Edits to a nanobody against a Paenibacillus PucR family regulator

The target was a PucR family transcriptional regulator from Paenibacillus, possibly a single domain of it.

Target sequence: MRRLWQRFAQEDKSGELQQTLQAYYEENGEQRRIAERLAIHRNTLRYRLQRIHEATGKDPKHFRDLYTLMTARWLSALGDKENGSSV

Starting nanobody, numbered sequentially along the chain: EVQLQASGGGFVQPGGSLRLSCAASGAISNVLIAGWFRQAPGKEREFVSAITFGFFNLHYYADSVKGRFTISRDNSKNTVYLQMNSLRAEDTATYYCAWYIKDSSGKYYTYWGQGTQVTVSS

All structures and outcomes described here came from a predictive model rather than from measurement, and real binding may differ.

1. With T52Y/T110E in place, the binder was predicted to fall far short of the running best, the starting design. Binder T52, in CDR2, had packed against target T71. Binder T110, in CDR3, had rested on target L78 and hydrogen-bonded to N83 and the backbone of A77. The variant could not be placed reliably on the target, so its contacts were unknown. A bulky ring or a new charge may have been hard to fit where a small threonine had sat, but neither edit was tested alone. Both were dropped.

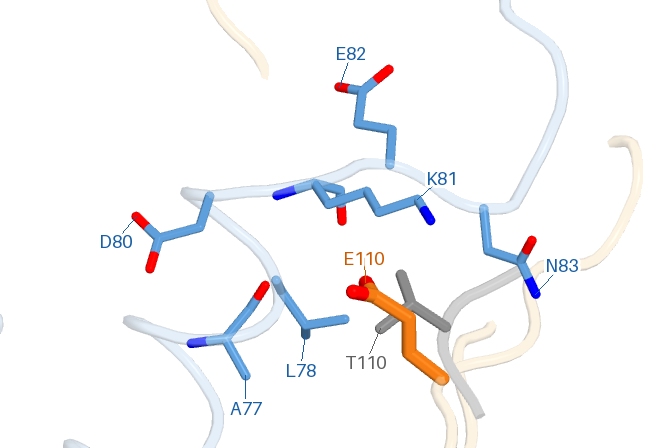
Binder edit T110E beside target A77, L78 and N83, with the old side chain in gray, the new one in orange and target residues in blue. Each close-up shows one of several predicted models, with close polar atoms joined by dashes; some don't hold up in repeat predictions, and the text doesn't count them.

2. For the G35H/L58V variant, the computed verdict was strongly detrimental. Binder G35, in CDR1, had only grazed target L78, while L58, in CDR2, had packed against target Y67 and T71. Again no trustworthy pose emerged. Glycine has no side chain, so histidine may have demanded room that was not there, although the shortening at position 58 could also have contributed. The starting design remained the running best.

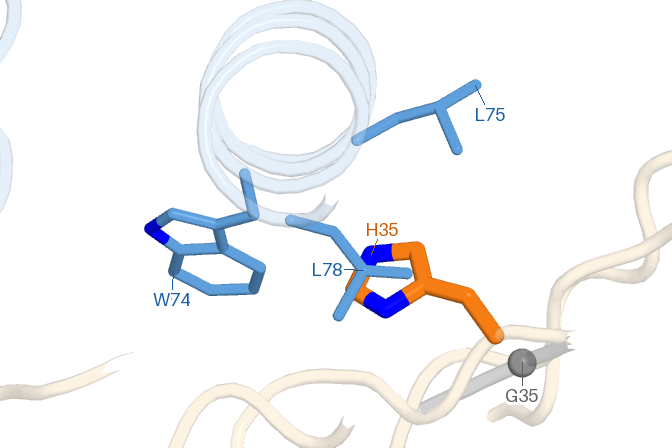
Binder edit G35H near target W74, L75 and L78, with the variant laid onto the earlier design's pose.

3. Per the model, G54F/F55N probably left recognition of the target about where it was. In binder CDR2, F54 packed against target Y67, which the glycine had only brushed. Meanwhile N55 gave up the phenylalanine's contacts with target F63 and Y67 and found no lasting partner. The pose shifted, moving binder L32 from target W74 to Y25 and binder I33 from target L75 to T71. One aromatic contact may have roughly paid for the loss of another. The edits were not kept.

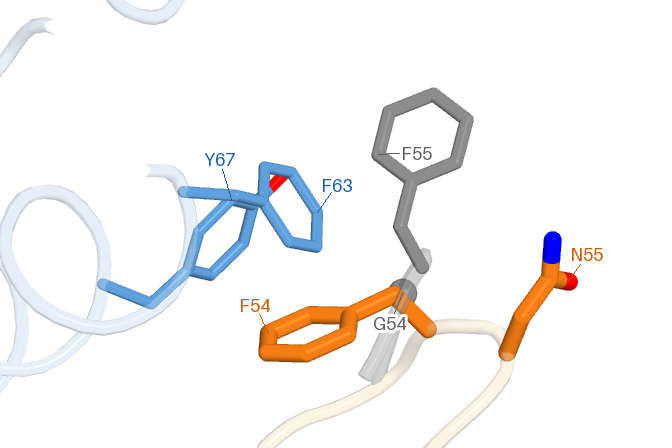
Binder edits G54F/F55N near target F63 and Y67, with the old binder laid onto the new pose.

4. With K102R in place, the binder appeared in the prediction to match the running best. Binder K102, in CDR3, had formed a salt bridge with target E26, and arginine formed the same bridge. In this pose either positive side chain seemed able to serve the glutamate, so lysine stayed.

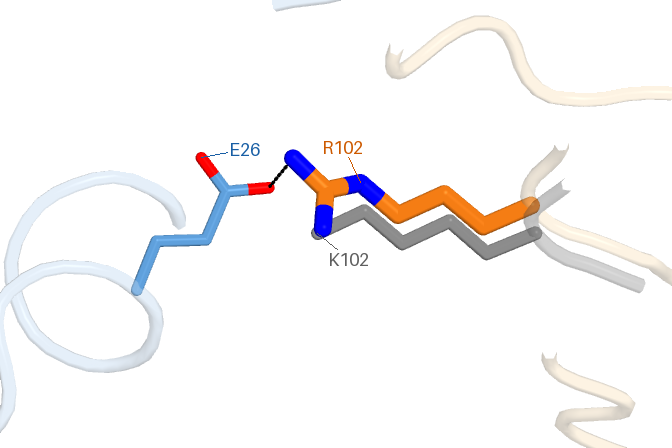
Binder edit K102R beside target E26.

5. The L32V/Y108Q variant was computed to be detrimental. In binder CDR1, V32 still packed against target W74, as leucine had. The larger change was in CDR3, where Y108 had hydrogen-bonded to target Q22 and E26, paired its backbone with those of G84 and S85, and lain against S85 and S86. Glutamine only skimmed this area. Binder T52 and L58 also lost their packing on target T71. Losing the tyrosine's reach and flat surface was a plausible cause, though the valine could not be excluded. Neither edit was retained.

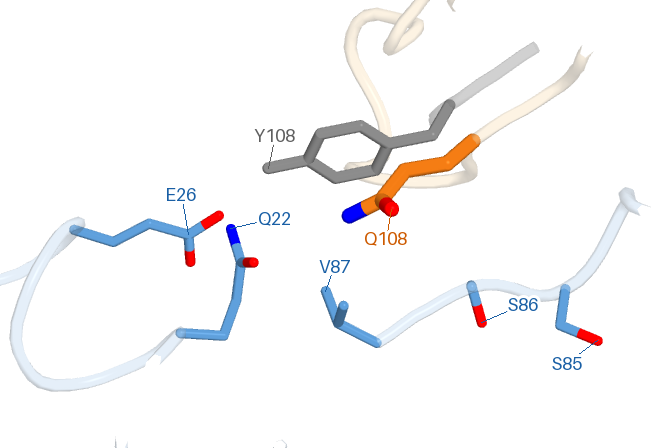
Binder edit Y108Q among target Q22, E26, S85, S86 and V87.

6. According to the model, F56I/T110S probably enhanced recognition of the target. Binder I56, in CDR2, kept the phenylalanine's packing on target F63, R64 and Y67 and its backbone hydrogen bond to Y67, so a ring seemed unnecessary there. Binder S110 gave up the threonine's hydrogen bonds and barely reached target A77 and L78. Elsewhere, the backbone of binder G54 gained a hydrogen bond to target Y67, binder Y100 met target L78, and binder Y109 left target N83. The smaller side chains may have let the loops settle differently, but the contacts did not clearly explain the gain. This variant became the running best.

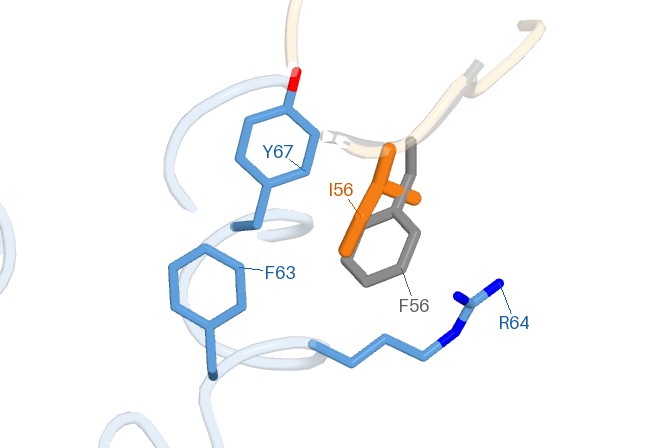
Binder edit F56I against target F63, R64 and Y67.

7. Carrying I33M/K102R, the binder was expected to underperform the running best. In CDR1, binder I33 had packed against target W74 and L75, whereas methionine reached M70, T71 and W74. Binder R102 made a salt bridge with target E26, which lysine had by then been barely touching. The pose shifted: binder L32 moved from target W74 to Y25, and framework residues F37 and F47 lost target G79 and R2, respectively. Both edited residues looked well engaged, so their contacts did not account for the decline. The pair was discarded.

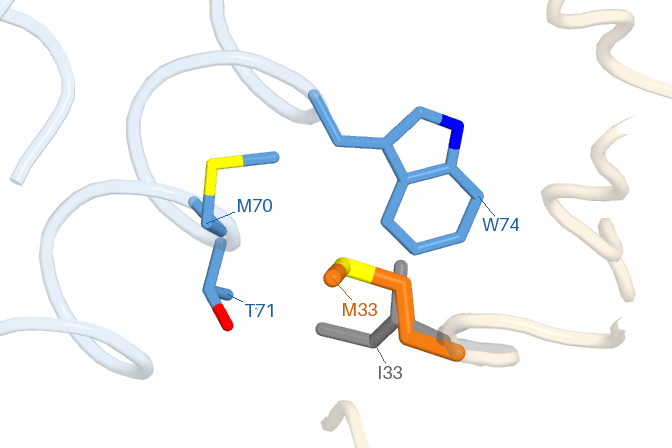
Binder edit I33M against target M70, T71 and W74, with the old binder laid onto the new pose.

8. For I33M/L58V, the predicted verdict was beneficial. Binder M33 again lay across target M70, T71 and W74, and binder V58 packed against target R64 and Y67 instead of Y67 and T71. The pose shifted much as in variant 7, with binder L32 moving to target Y25, and here binder F37 gained both W74 and L75 on the target. Since variants 7 and 8 shared I33M, the difference lay in adding L58V, omitting K102R, or both. The shorter valine may have suited the pose that came with methionine. Its success in this pair also cast more suspicion on G35H in variant 2. Both edits entered the running best.

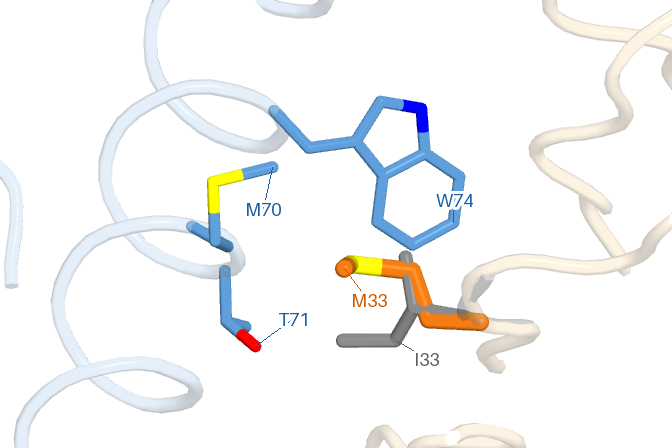
Binder edit I33M beside target M70, T71 and W74, with the old binder laid onto the new pose.

9. Per the model, F55I probably strengthened recognition of the target. Binder F55 had packed against target F63 and hydrogen-bonded through its backbone to Y67. Isoleucine kept both interactions and added packing on target N28, while neighboring binder I56 regained target R64. As the only edit, F55I could take the credit. A compact, branched hydrophobic side chain seemed to fit here better than a ring, while preserving the packing that polar asparagine had lost in variant 3. It was carried forward.

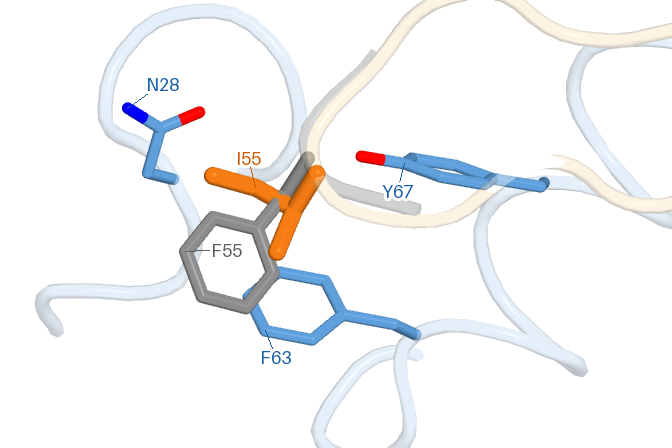
Binder edit F55I among target N28, F63 and Y67.

10. With L32M/W99E in place, the binder appeared to outbind the running best in the model. Binder L32 had packed against target Y25, and the longer, more flexible methionine reached both Y25 and M70. Position 99, in CDR3, only grazed target W74 as either tryptophan or glutamate. Two hydrogen bonds appeared, from binder T52 to target T71 and from the backbone of binder F53 to target Y25. In exchange, binder F37, I56 and Y108 lost contacts with target W74, R64 and E26, respectively. The methionine offered the more visible explanation, but an indirect effect of E99 remained possible. This variant became the running best.

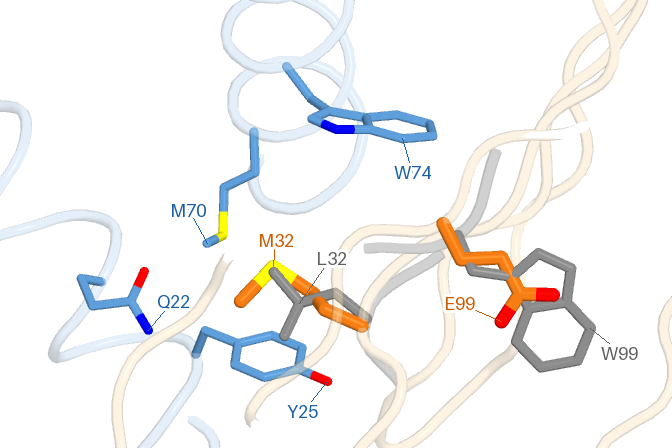
Binder edits L32M/W99E near target Q22, Y25, M70 and W74.

11. The M33I/S110T variant, which restored two starting residues, was computed to be strongly detrimental. Binder I33 returned to target W74, L75 and L78, abandoning M70 and T71. Binder S110 had by then been hydrogen-bonding to target W74, and threonine traded that bond for its old contacts with L78 and the backbone of A77. The pose shifted, taking binder M32 off target Y25 and M70 and onto W74. Together the reversions seemed to pull the binder toward its original placement, for which the later edits may have been poorly suited. M33 and S110 stayed.

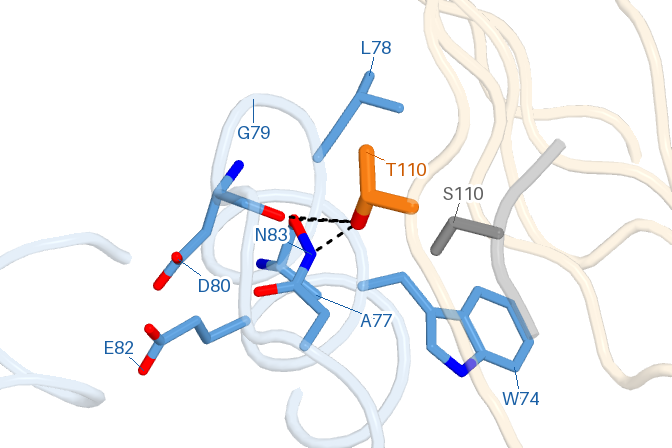
Binder edit S110T near target W74, A77, L78 and N83.

12. In the model, Y100E/Y109L probably impaired recognition of the target. Binder Y100, in CDR3, had packed against target W74, and glutamate kept that contact while adding a salt bridge to R73. Binder Y109 had only brushed target S85, and leucine made no lasting contact. Binder M32 lost target M70, though binder M33 gained target Y25 and binder Y108 gained packing on target E26. An exposed salt bridge competes with water and may not have repaid the loss of an aromatic ring, but Y109L could equally have been responsible. Both edits were dropped.

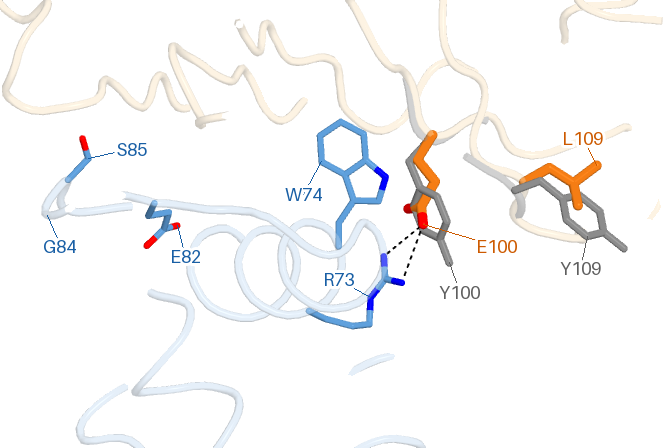
Binder edits Y100E/Y109L near target R73, W74, G84 and S85.

13. With G54F/Y109L, the binder was predicted to do far worse than the running best. Binder F54 packed against target Y25 and Y67, which glycine had barely reached, and L109 again found no steady partner. However, binder T52 lost its hydrogen bond to target T71, binder I55 left target N28, and binder V58 left target R64. The ring had been tolerated alongside N55 in variant 3, but in this reworked CDR2 it may have displaced its neighbors. Y109L, shared with variant 12, also remained a suspect. The running best was unchanged.

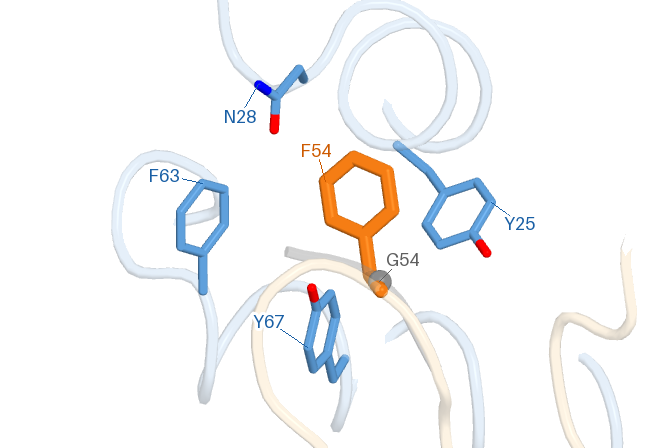
Binder edit G54F among target Y25, N28, F63 and Y67.

14. For the M33L/A50T variant, the modelled verdict was strongly detrimental. Binder L33 kept target T71 and W74 but did not reach M70. In CDR2, binder A50 had only grazed target T71, and threonine packed against L75 instead. Binder M32 also lost target M70 and binder V58 lost target R64, while binder Y108 regained its hydrogen bond to target E26. Both CDR1 contacts with M70 were therefore gone, perhaps because leucine was too short or because the added bulk at position 50 held the binder away. Neither edit was kept.

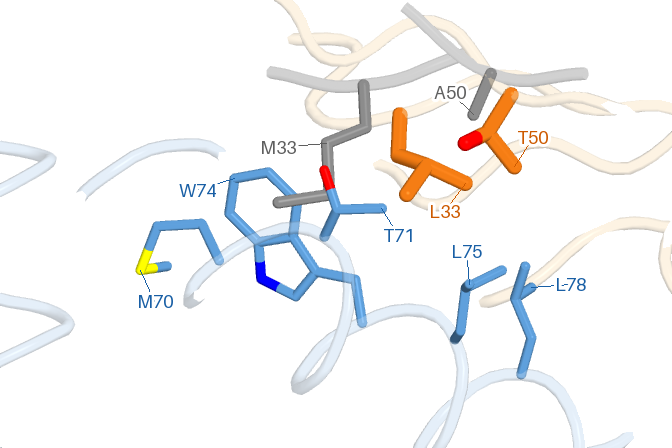
Binder edits M33L/A50T near target M70, T71, W74, L75 and L78.

15. Per the model, Y109Q/Y111D probably weakened recognition of the target. Binder Q109 lost the tyrosine's faint touch on target S85, and position 111, also in CDR3, had no stable target contact before or after. Binder F37, I56 and Y108 recovered the contacts lost in variant 10, but the hydrogen bonds from binder T52 to target T71 and from binder F53 to target Y25 disappeared. Direct contacts of the edited residues explained little, and the tyrosines may instead have supported the shape of CDR3. Both were left in place.

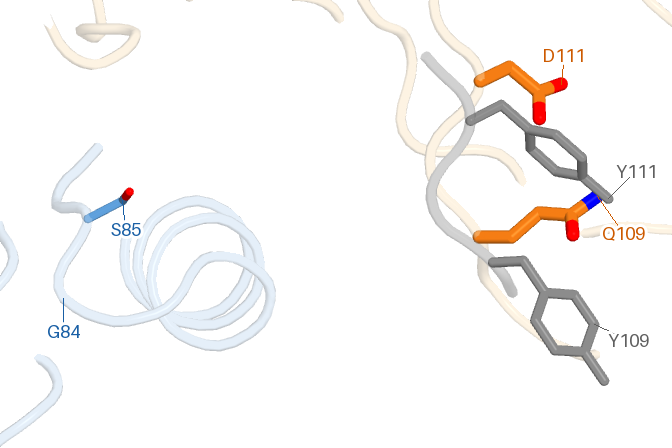
Binder edits Y109Q/Y111D with target G84 and S85.

16. With G35K in place, the binder was expected to trail the running best by a wide margin. Binder G35 had lain just within reach of target W74, and the lysine variant gave no dependable pose. This time the edit at position 35 stood alone. Together with variant 2, it suggested that there was little room for a large polar side chain beside this hydrophobic part of the target. Glycine stayed.

The best design overall was variant 10, carrying L32M/I33M/F55I/F56I/L58V/W99E/T110S. It was predicted to bind far better than the starting nanobody, and its modelled interface was confident.

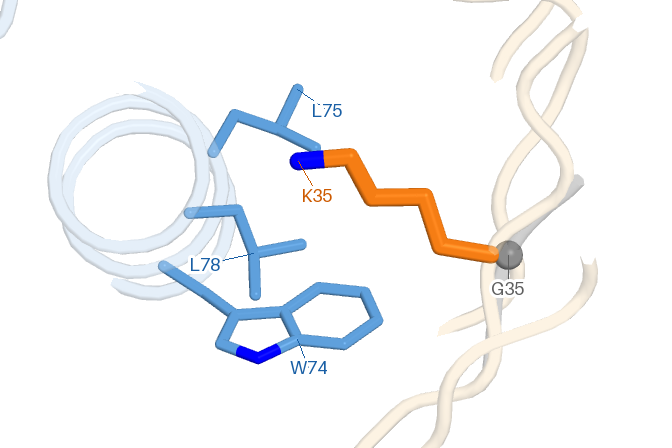
Binder edit G35K near target W74, L75 and L78, with the variant laid onto the earlier design's pose.

Final sequence: EVQLQASGGGFVQPGGSLRLSCAASGAISNVMMAGWFRQAPGKEREFVSAITFGIINVHYYADSVKGRFTISRDNSKNTVYLQMNSLRAEDTATYYCAEYIKDSSGKYYSYWGQGTQVTVSS

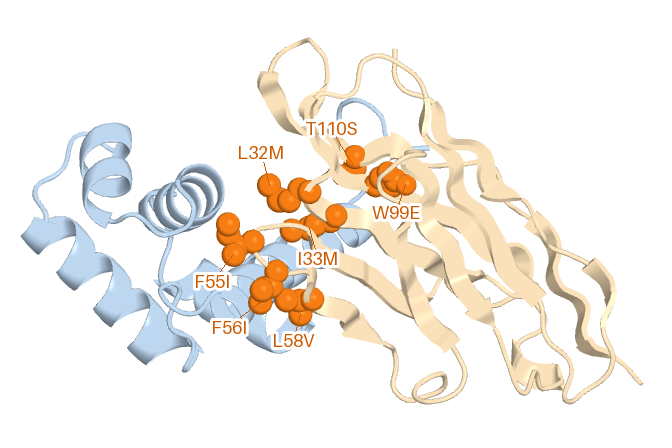
The whole final complex, with the target in pale blue, the binder in pale orange and the side chains that differ from the start as orange spheres.

The predictions favored a binder that covered the target's largely hydrophobic helical surface from F63 to L78, along with nearby Y25. In CDR1 they favored long, flexible methionines at 32 and 33, which together spanned target Y25, M70, T71 and W74. In CDR2 they favored compact, branched hydrophobic residues: I55 against target N28 and F63, I56 against F63 and Y67, and V58 against R64 and Y67. Of these choices, only I55 was established by a single edit.

Around that core, small hydroxyl side chains at binder 52 and 110 hydrogen-bonded to target T71 and W74. Binder A98 and Y100 packed against target W74, and a positive charge at binder 102 paired with target E26. The binder's framework also contributed, with F37, F47 and W112 covering target L75 and L78, and Y60 packing and hydrogen-bonding around target Y67, T68 and T71.

The predictions argued most clearly against large polar side chains at binder 35. With less certainty, because the edits came in pairs, they disfavored extra bulk at 50, 52 and, in the final pose, 54, as well as shortening M33 or replacing the CDR3 tyrosines. A new salt bridge or packing contact was not enough by itself, and several variants that gained one while losing contacts elsewhere were predicted to bind worse.